Scientist: The target is a DUF6795 domain-containing protein, with this sequence: MSFSEILRKLNNYIGTHKVHLCPEIKGRLVNNGTPLANVKISRSLSYSDGKYTKDECFADSNGEFEMPEMSLRSSQPALLIAERFTFQRIFVHNKNEVFLLWSSENSGINTKPEYANKLRTLNGYITDEEILFSFKDNHLINEYNGVSICRWKENFQEVNNDDLYKFIDQDSQTRIKNIST

The starting minibinder is: RKNKIASVTVSPALVIDDKGEKSIRQVLTVQFYNLKTNEFFTEYFVLNEDTGRFRYLPPERVLVFLKQ

Predicted complex (target, then binder):
């Protein structure tokens, strides 16, 4: 670890406000009916002031994993006009492939209960596709959405790419579809 | 390899049109993740009030997002 990286990490302890980056994470991974054991799970967490932290863990022999709650300090929340967003990105590394286990953007500096509930139940099949979903009915574009290979029974409404494209004009749909191919 | 959608948000932003005129518009921000390179990139779309749909907005036309 370089000296500049040590200084960057120390800077995460400085600030007037505690920013809750991510709650405790718990889940279990499966590949074609068998536990996905001993795979690396990496987490990248950031705040809109530019501060960030990363960590990793390994799934156990039963495909289970957990990662601790994380926070950092920042003085940016004291500013009346400053942006307040946190980003959570969690990846599964299986052999030479990377899968997006979870991606979200949260407004504010506190963990939303809805996100915490799902992040404690990250149970997924790595053969499933990453999908965009919303927590609330009929709201694709709101602060309560995420992307994951995981599925939930409640507070989970899949938004396929066609649903997003309906909000975009025809000429711009060509662009976004080309990006996805 | 496909790029996967990583986030979708709508926020007001100060934008500039092709005539240099500034206005506050609703901007759809879509972040993508490339599974091969592990890189994120962003595309912006501005709401067309006449159609109710978003159209591509070059990133140089987004000046600043307003506070949420």
């Amino acid at each position: 670890m370089s000296f500049s990286e040590i200084l960057r990490k120390l800077n995460n302890y400085i600030g007037t406000h505690k920013v809750h980056l991510c709650p405790e994470i718990k889940g279990r991974l499966v590949n074609n009916g068998t536990p996905l054991a001993n795979v690396k799970i990496s987490r990248s967490l950031s705040y809109s002031d530019g501060k960030y932290t990363k960590d990793e863990c390994f799934a156990d022999s039963n495909g289970e994993f957990e990662m601790p709650e994380m926070s950092l300090r920042s003085s940016q929340p004291a500013l009346l006009i400053a942006e307040r967003f946190t980003f959570q990105r969690i990846f599964v590394h299986n052999k030479n492939e990377v899968f997006l286990l979870w991606s979200s953007e949260n407004s504010g500096i506190n963990t939303k209960p809805e996100y915490a509930n799902k992040l404690r139940t990250l149970n997924g099949y790595i053969t499933d596709e990453e999908i965009l979903f919303s927590f609330k009915d009929n709201h694709l574009i709101n602060e309560y959405n995420g992307v994951s290979i995981c599925r939930w029974k409640e507070n989970f409404q899949e938004v396929n790419n066609d649903d997003l494209y309906k909000f975009i004009d025809q000429d711009s749909q060509t662009r976004i579809k080309n990006i996805s191919t | 390899r496909k790029n996967k959608i990583a986030s979708v948000t709508v926020s007001p932003a100060l934008v500039i049109d092709d005539k240099g005129e500034k206005s506050i518009r609703q901007v759809l921000t879509v972040q993508f993740y490339n599974l091969k390179t592990n890189e994120f990139f962003t595309e912006y779309f501005v709401l067309n009030e006449d159609t109710g749909r978003f159209r591509y907005l070059p990133p140089e036309r987004v000046l600043v997002f307003l506070k949420q």

Colleague: All the structures and binding effects here are computed predictions, with no experimental measurements behind them.

Scientist: The first step changes the binder's R to F at position 1 and N to S at position 3. What happens?

Colleague: Computed binding stays about level, so the starting design remains the current lead. Either residue at loop position 1 only grazes target T181. On the first strand, S3 still rests against target I179 but loses the hydrogen bond N3 makes to its backbone.

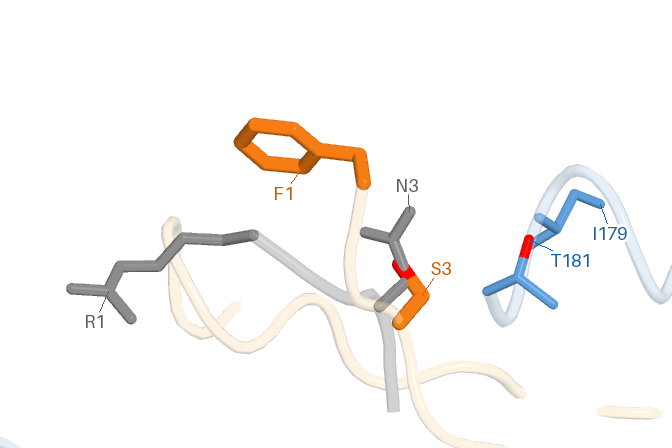
R to F at position 1 and N to S at position 3, with old side chains gray, new ones orange, and target I179 and T181 blue. Throughout, dashed lines are the polar contacts of just the one model drawn; only those that persist from model to model count as bonds in the text.

Scientist: What about F to Y at position 40 with E to Q at position 43?

Colleague: The modelled interaction gets far weaker, and both are dropped. On the binder's third strand, F40 lies against target R89 and F91, while E43 forms a salt bridge with target R175. The variant cannot be placed reliably. Losing the charge may matter, but so might the added hydroxyl.

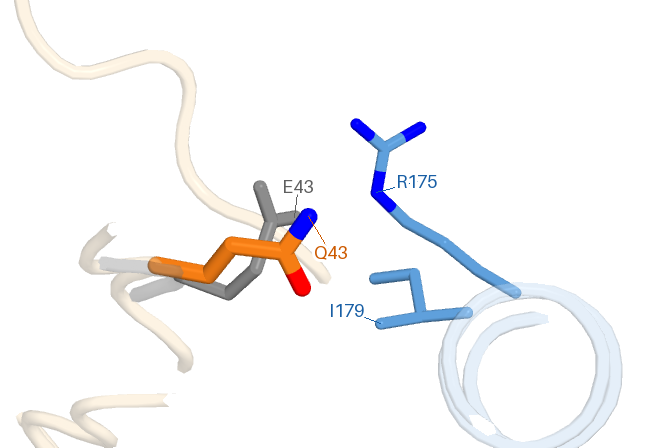
E to Q at position 43, overlaid on the earlier pose beside target R175 and I179.

Scientist: And F to D at position 32 with F to S at position 54?

Colleague: That variant is much less likely to bind, by the model, and is set aside. Binder F32 normally covers target I176 and I179, and binder F54 meets target F167. No dependable pose emerges, plausibly because small polar groups replace two hydrophobic rings, though their shares can't be separated.

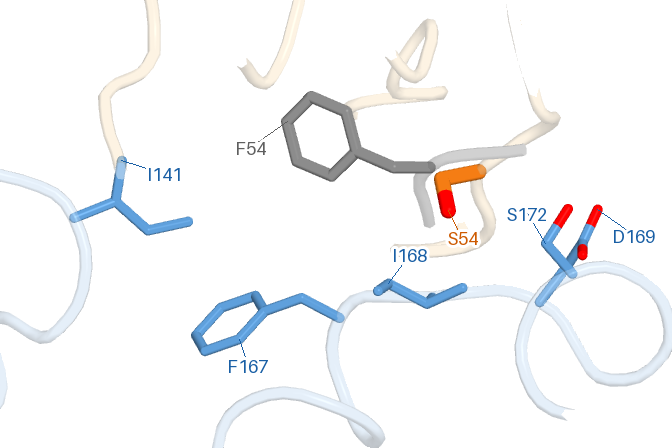
F to S at position 54, overlaid on the earlier pose near target F167, I168 and D169.

Scientist: How do L to M at position 28 and Q to H at position 31 fare?

Colleague: Predicted binding hardly moves, so the current lead stands. On the second strand, M28 keeps leucine's contacts with target I141 and I168 and adds L164. Position 31 trades a hydrogen bond to target R89 for one to E105, and touches target F87.

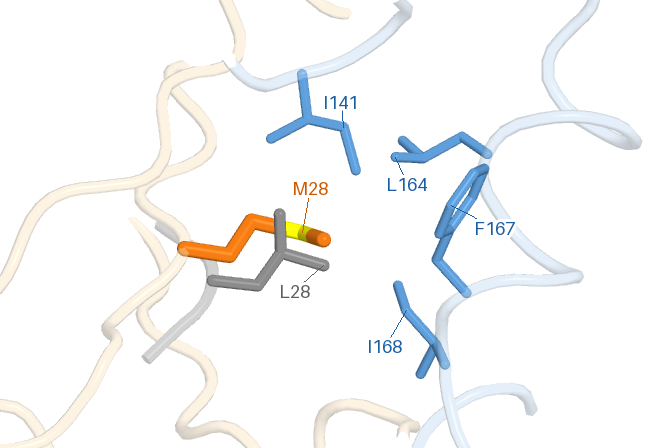
L to M at position 28, among target I141, L164, F167 and I168.

Scientist: What does E to R at position 43 do?

Colleague: It is predicted to diminish binding sharply and isn't kept. Binder E43 pairs with target R175 and touches I179, whereas the variant has no trustworthy placement. The likely reason is that two positive charges now face each other.

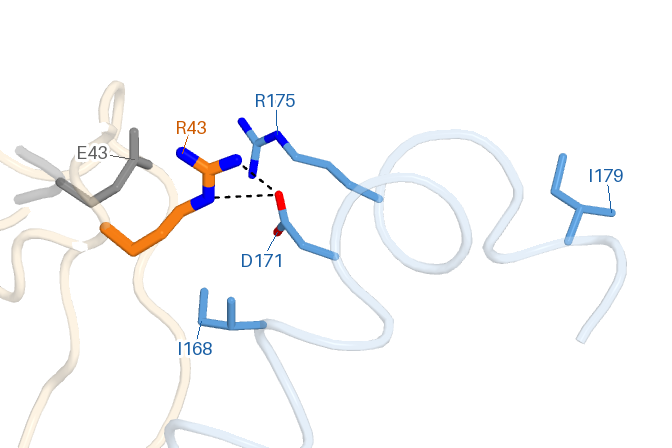
E to R at position 43, near target D171, R175 and I179.

Scientist: And K to A at position 67?

Colleague: The modelled interaction is about as strong, and lysine stays. In this binder loop, K67 just brushes target A82, and alanine brushes target L80, A82 and R84. There seems little to lose here in this design.

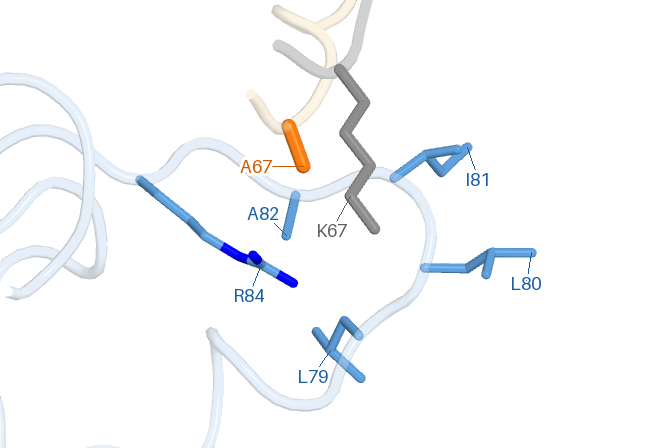
K to A at position 67, beside target L80, A82 and R84.

Scientist: What comes of Y to R at position 33?

Colleague: Computed binding goes up, making this the current lead. On the second strand, Y33 leans on target F91, while arginine lies against target L100 and forms a salt bridge with E130. That charge pairing probably helps. Elsewhere, binder F65 gains a backbone hydrogen bond with target E83.

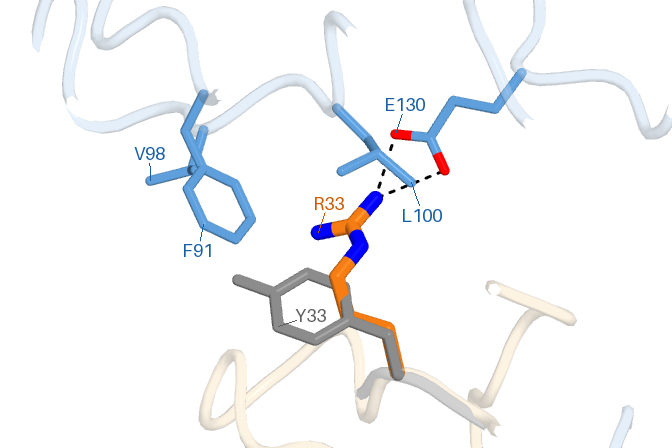
Y to R at position 33, with target F91, L100 and E130.

Scientist: From there, what about R to E at position 1 and Q to E at position 31?

Colleague: The pair is predicted to bind about equally well and isn't carried forward. Binder position 1 still skims target T181. Binder Q31 touches target F87 and hydrogen-bonds to R89, and glutamate replaces those contacts with a salt bridge to R89. A new salt bridge evidently doesn't guarantee a gain.

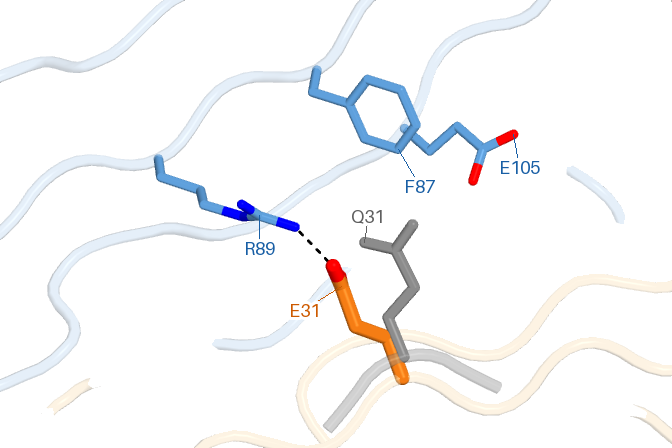
Q to E at position 31, with target F87, R89 and E105.

Scientist: How does F to M at position 32 compare?

Colleague: Computed binding is essentially unchanged, so phenylalanine stays. Methionine keeps target I179 but lets go of I176, which binder V30 now touches. That neighbor may compensate.

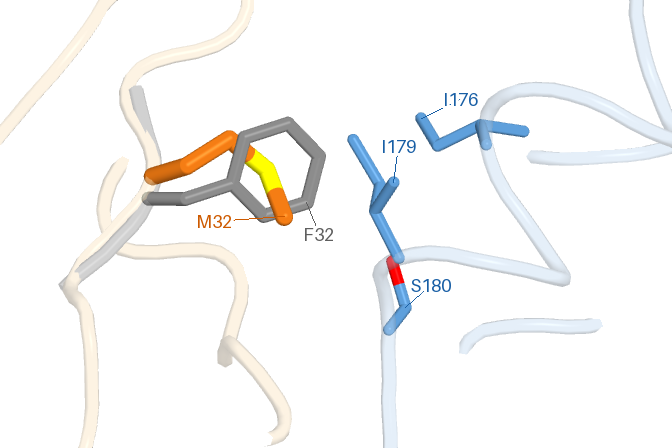
F to M at position 32, beside target I176, I179 and S180.

Scientist: And R to K at position 53?

Colleague: This is predicted to boost binding, and K53 joins R33 in the current lead. Both arginine and lysine, on the fourth strand, hydrogen-bond to the backbone of target K166 and contact F167, I168 and D169. Binder F65 and K67 actually lose hydrogen bonds, so the contacts don't explain the gain.

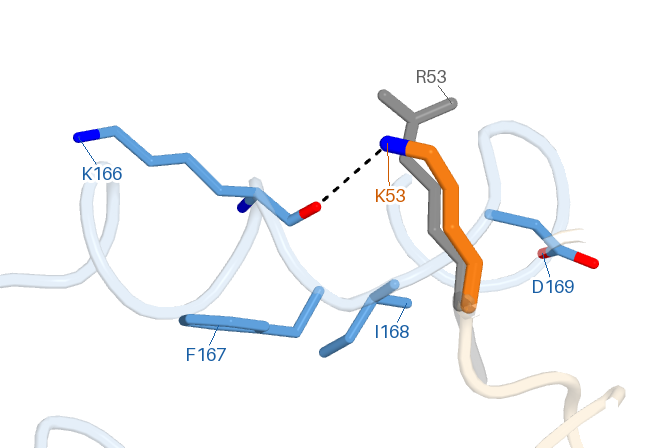
R to K at position 53, with target K166, F167, I168 and D169.

Scientist: What happens with F to W at position 32?

Colleague: It is about as likely to bind, by the model, and the current lead holds. Tryptophan keeps target I176 and I179 and also reaches S180. This helical patch appears to accept several large hydrophobic side chains.

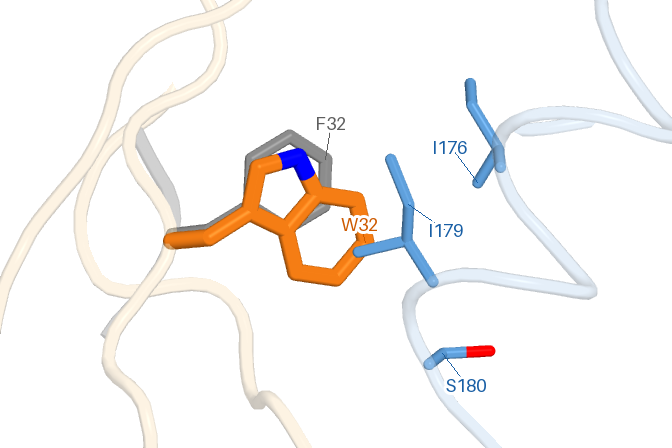
F to W at position 32, beside target I176, I179 and S180.

Scientist: And F to T at position 45?

Colleague: Predicted binding stays similar, and the mutation isn't adopted. The ring on the third strand rests against target S172 and I176, whereas threonine makes no lasting contact. Binder Y56 also loses its hydrogen bond to target R175. Either these contacts contribute little, or gains elsewhere offset them.

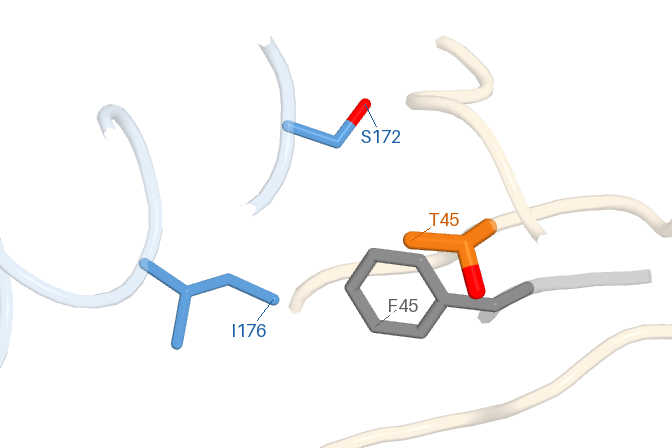
F to T at position 45, near target S172 and I176.

Scientist: What does F to K at position 54 do?

Colleague: The modelled interaction gets weaker, so F54 stays. Lysine preserves the fourth strand's backbone hydrogen bonds with target F167 and D169, but its packing shifts from F167 to I168. Binder V10 also loses target I141. A charged chain is probably a poor substitute for a ring beside target F167.

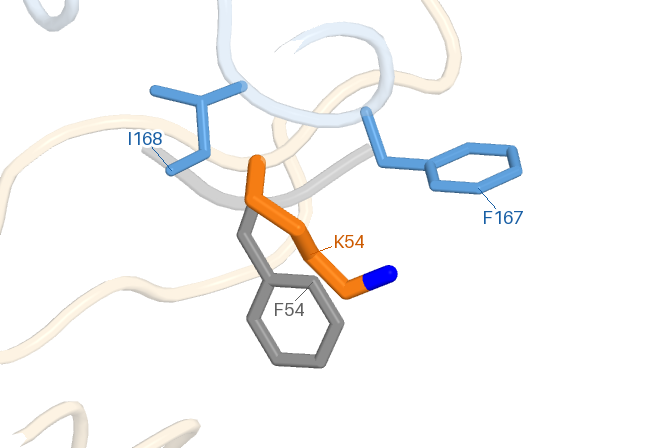
F to K at position 54, with target F167 and I168.

Scientist: How about T to R at position 9 with V to L at position 30?

Colleague: Computed binding goes up a great deal, and both enter the current lead. On the first strand, T9 scarcely reaches target E105 and N142, while arginine lies against target F85 and forms a salt bridge with E105. On the second, V30 has no stable contact, but the longer leucine reaches target L164 and I176. Binder S7 also gains a hydrogen bond to target E105. Charge pairing and hydrophobic filling could both help, and this step isolates neither.

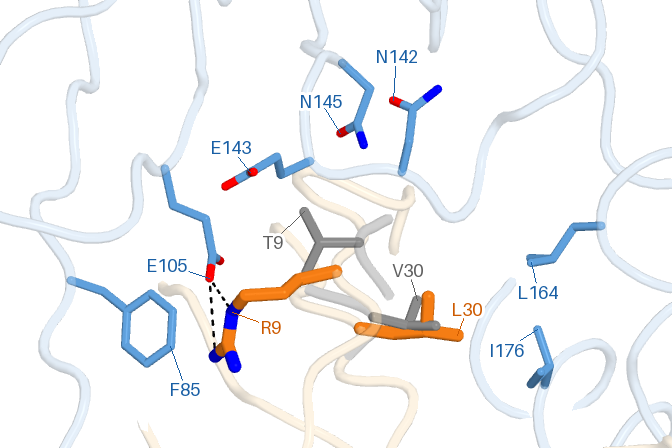
T to R at position 9 and V to L at position 30, with target F85, E105, L164 and I176.

Scientist: What about R to Y at position 33 with L to I at position 66?

Colleague: The modelled interaction holds roughly steady, and neither is kept. Tyrosine gives up the salt bridge with target E130 and a hydrogen bond to the V98 backbone, keeping target L100 and adding F91. In the binder's loop, I66 settles against target I81, which leucine only grazes. That may compensate, or R33 may matter less in this background.

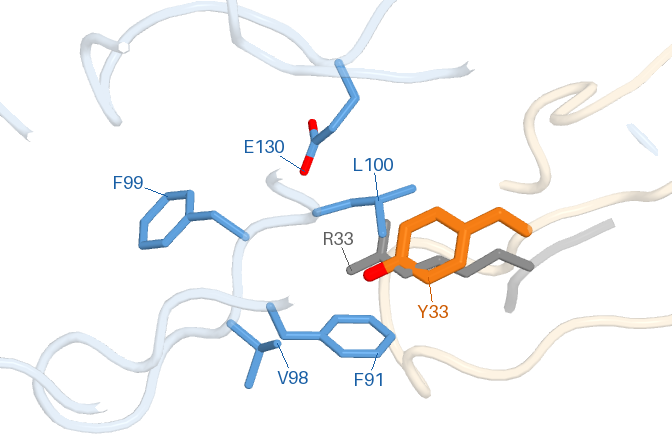
R to Y at position 33, with target F91, V98, L100 and E130.

Scientist: And Q to A at position 31?

Colleague: There is little change in computed binding, so glutamine remains. Alanine loses the contact with target F87 and the hydrogen bond to R89, which it now hardly reaches. Together with the histidine and glutamate variants, this suggests a tolerant position.

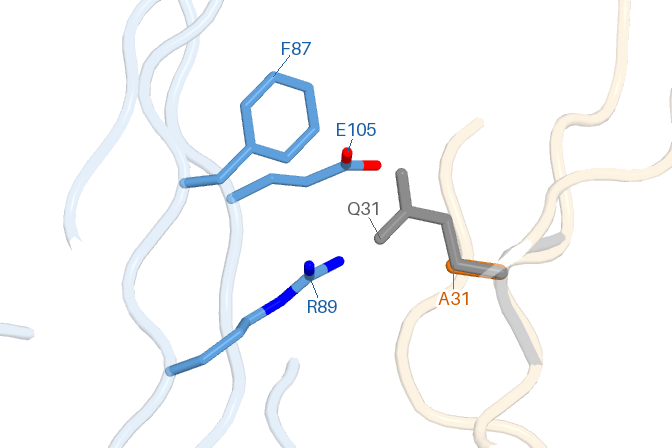
Q to A at position 31, near target F87, R89 and E105.

Scientist: What does N to S at position 3 do alone?

Colleague: It is predicted to bind about the same, leaving the current lead in place. Asparagine touches target I179 and hydrogen-bonds to its backbone. Serine makes a backbone-to-backbone bond there instead, so the amide seems dispensable.

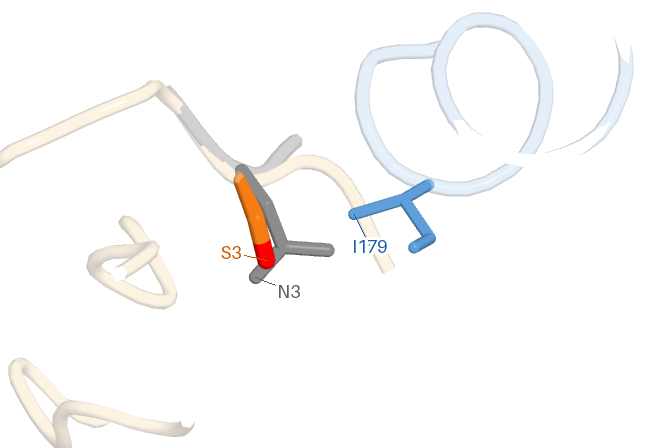
N to S at position 3, beside target I179.

Scientist: And F to L at position 54?

Colleague: Computed binding goes down, and the mutation is dropped. Leucine retains the backbone bonds with target F167 and D169 and touches both F167 and I168. However, binder V10, L28 and L30 lose target I141, I168 and I176, respectively. As with lysine, removing the ring may unsettle the surrounding packing.

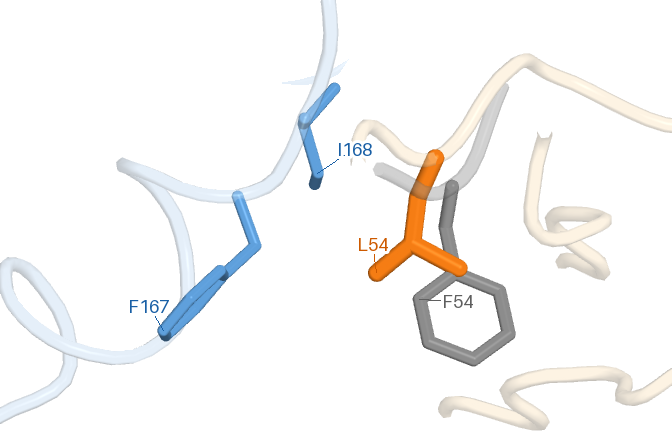
F to L at position 54, with target F167 and I168.

Scientist: Which design comes out best overall?

Colleague: The one carrying T to R at position 9, V to L at position 30, Y to R at position 33 and R to K at position 53. It is predicted to bind far better than the start, with a confidently modelled interface. Its sequence is: RKNKIASVRVSPALVIDDKGEKSIRQVLTLQFRNLKTNEFFTEYFVLNEDTGKFRYLPPERVLVFLKQ

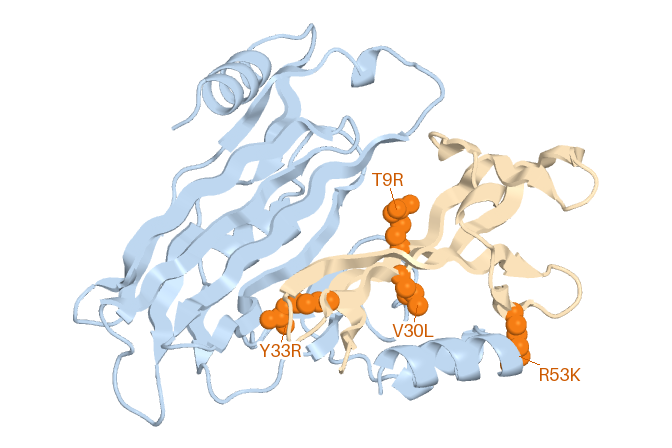
The whole final complex, with the target pale blue, the binder pale orange, and side chains that differ from the start as orange spheres.

Scientist: So what does this target want from a binder?

Colleague: The predictions favor hydrophobic coverage of target L164, F167, I176 and I179, supported by matched charges. On the binder, that means phenylalanine at 54, a large hydrophobic residue at 32, and glutamate at 43 facing target R175. They favor leucine at 30 together with arginine at 9, opposite target E105, although only the pair is tested. Arginine at 33 suits target E130, with a benefit that may depend on context, and lysine is preferred to arginine at 53 for no clear structural reason.

Binder positions 3, 31 and 45 tolerate the substitutions tried. The predictions argue against a positive charge at 43, against replacing the ring at 54 even with leucine, and against combining Y40 with Q43 or D32 with S54.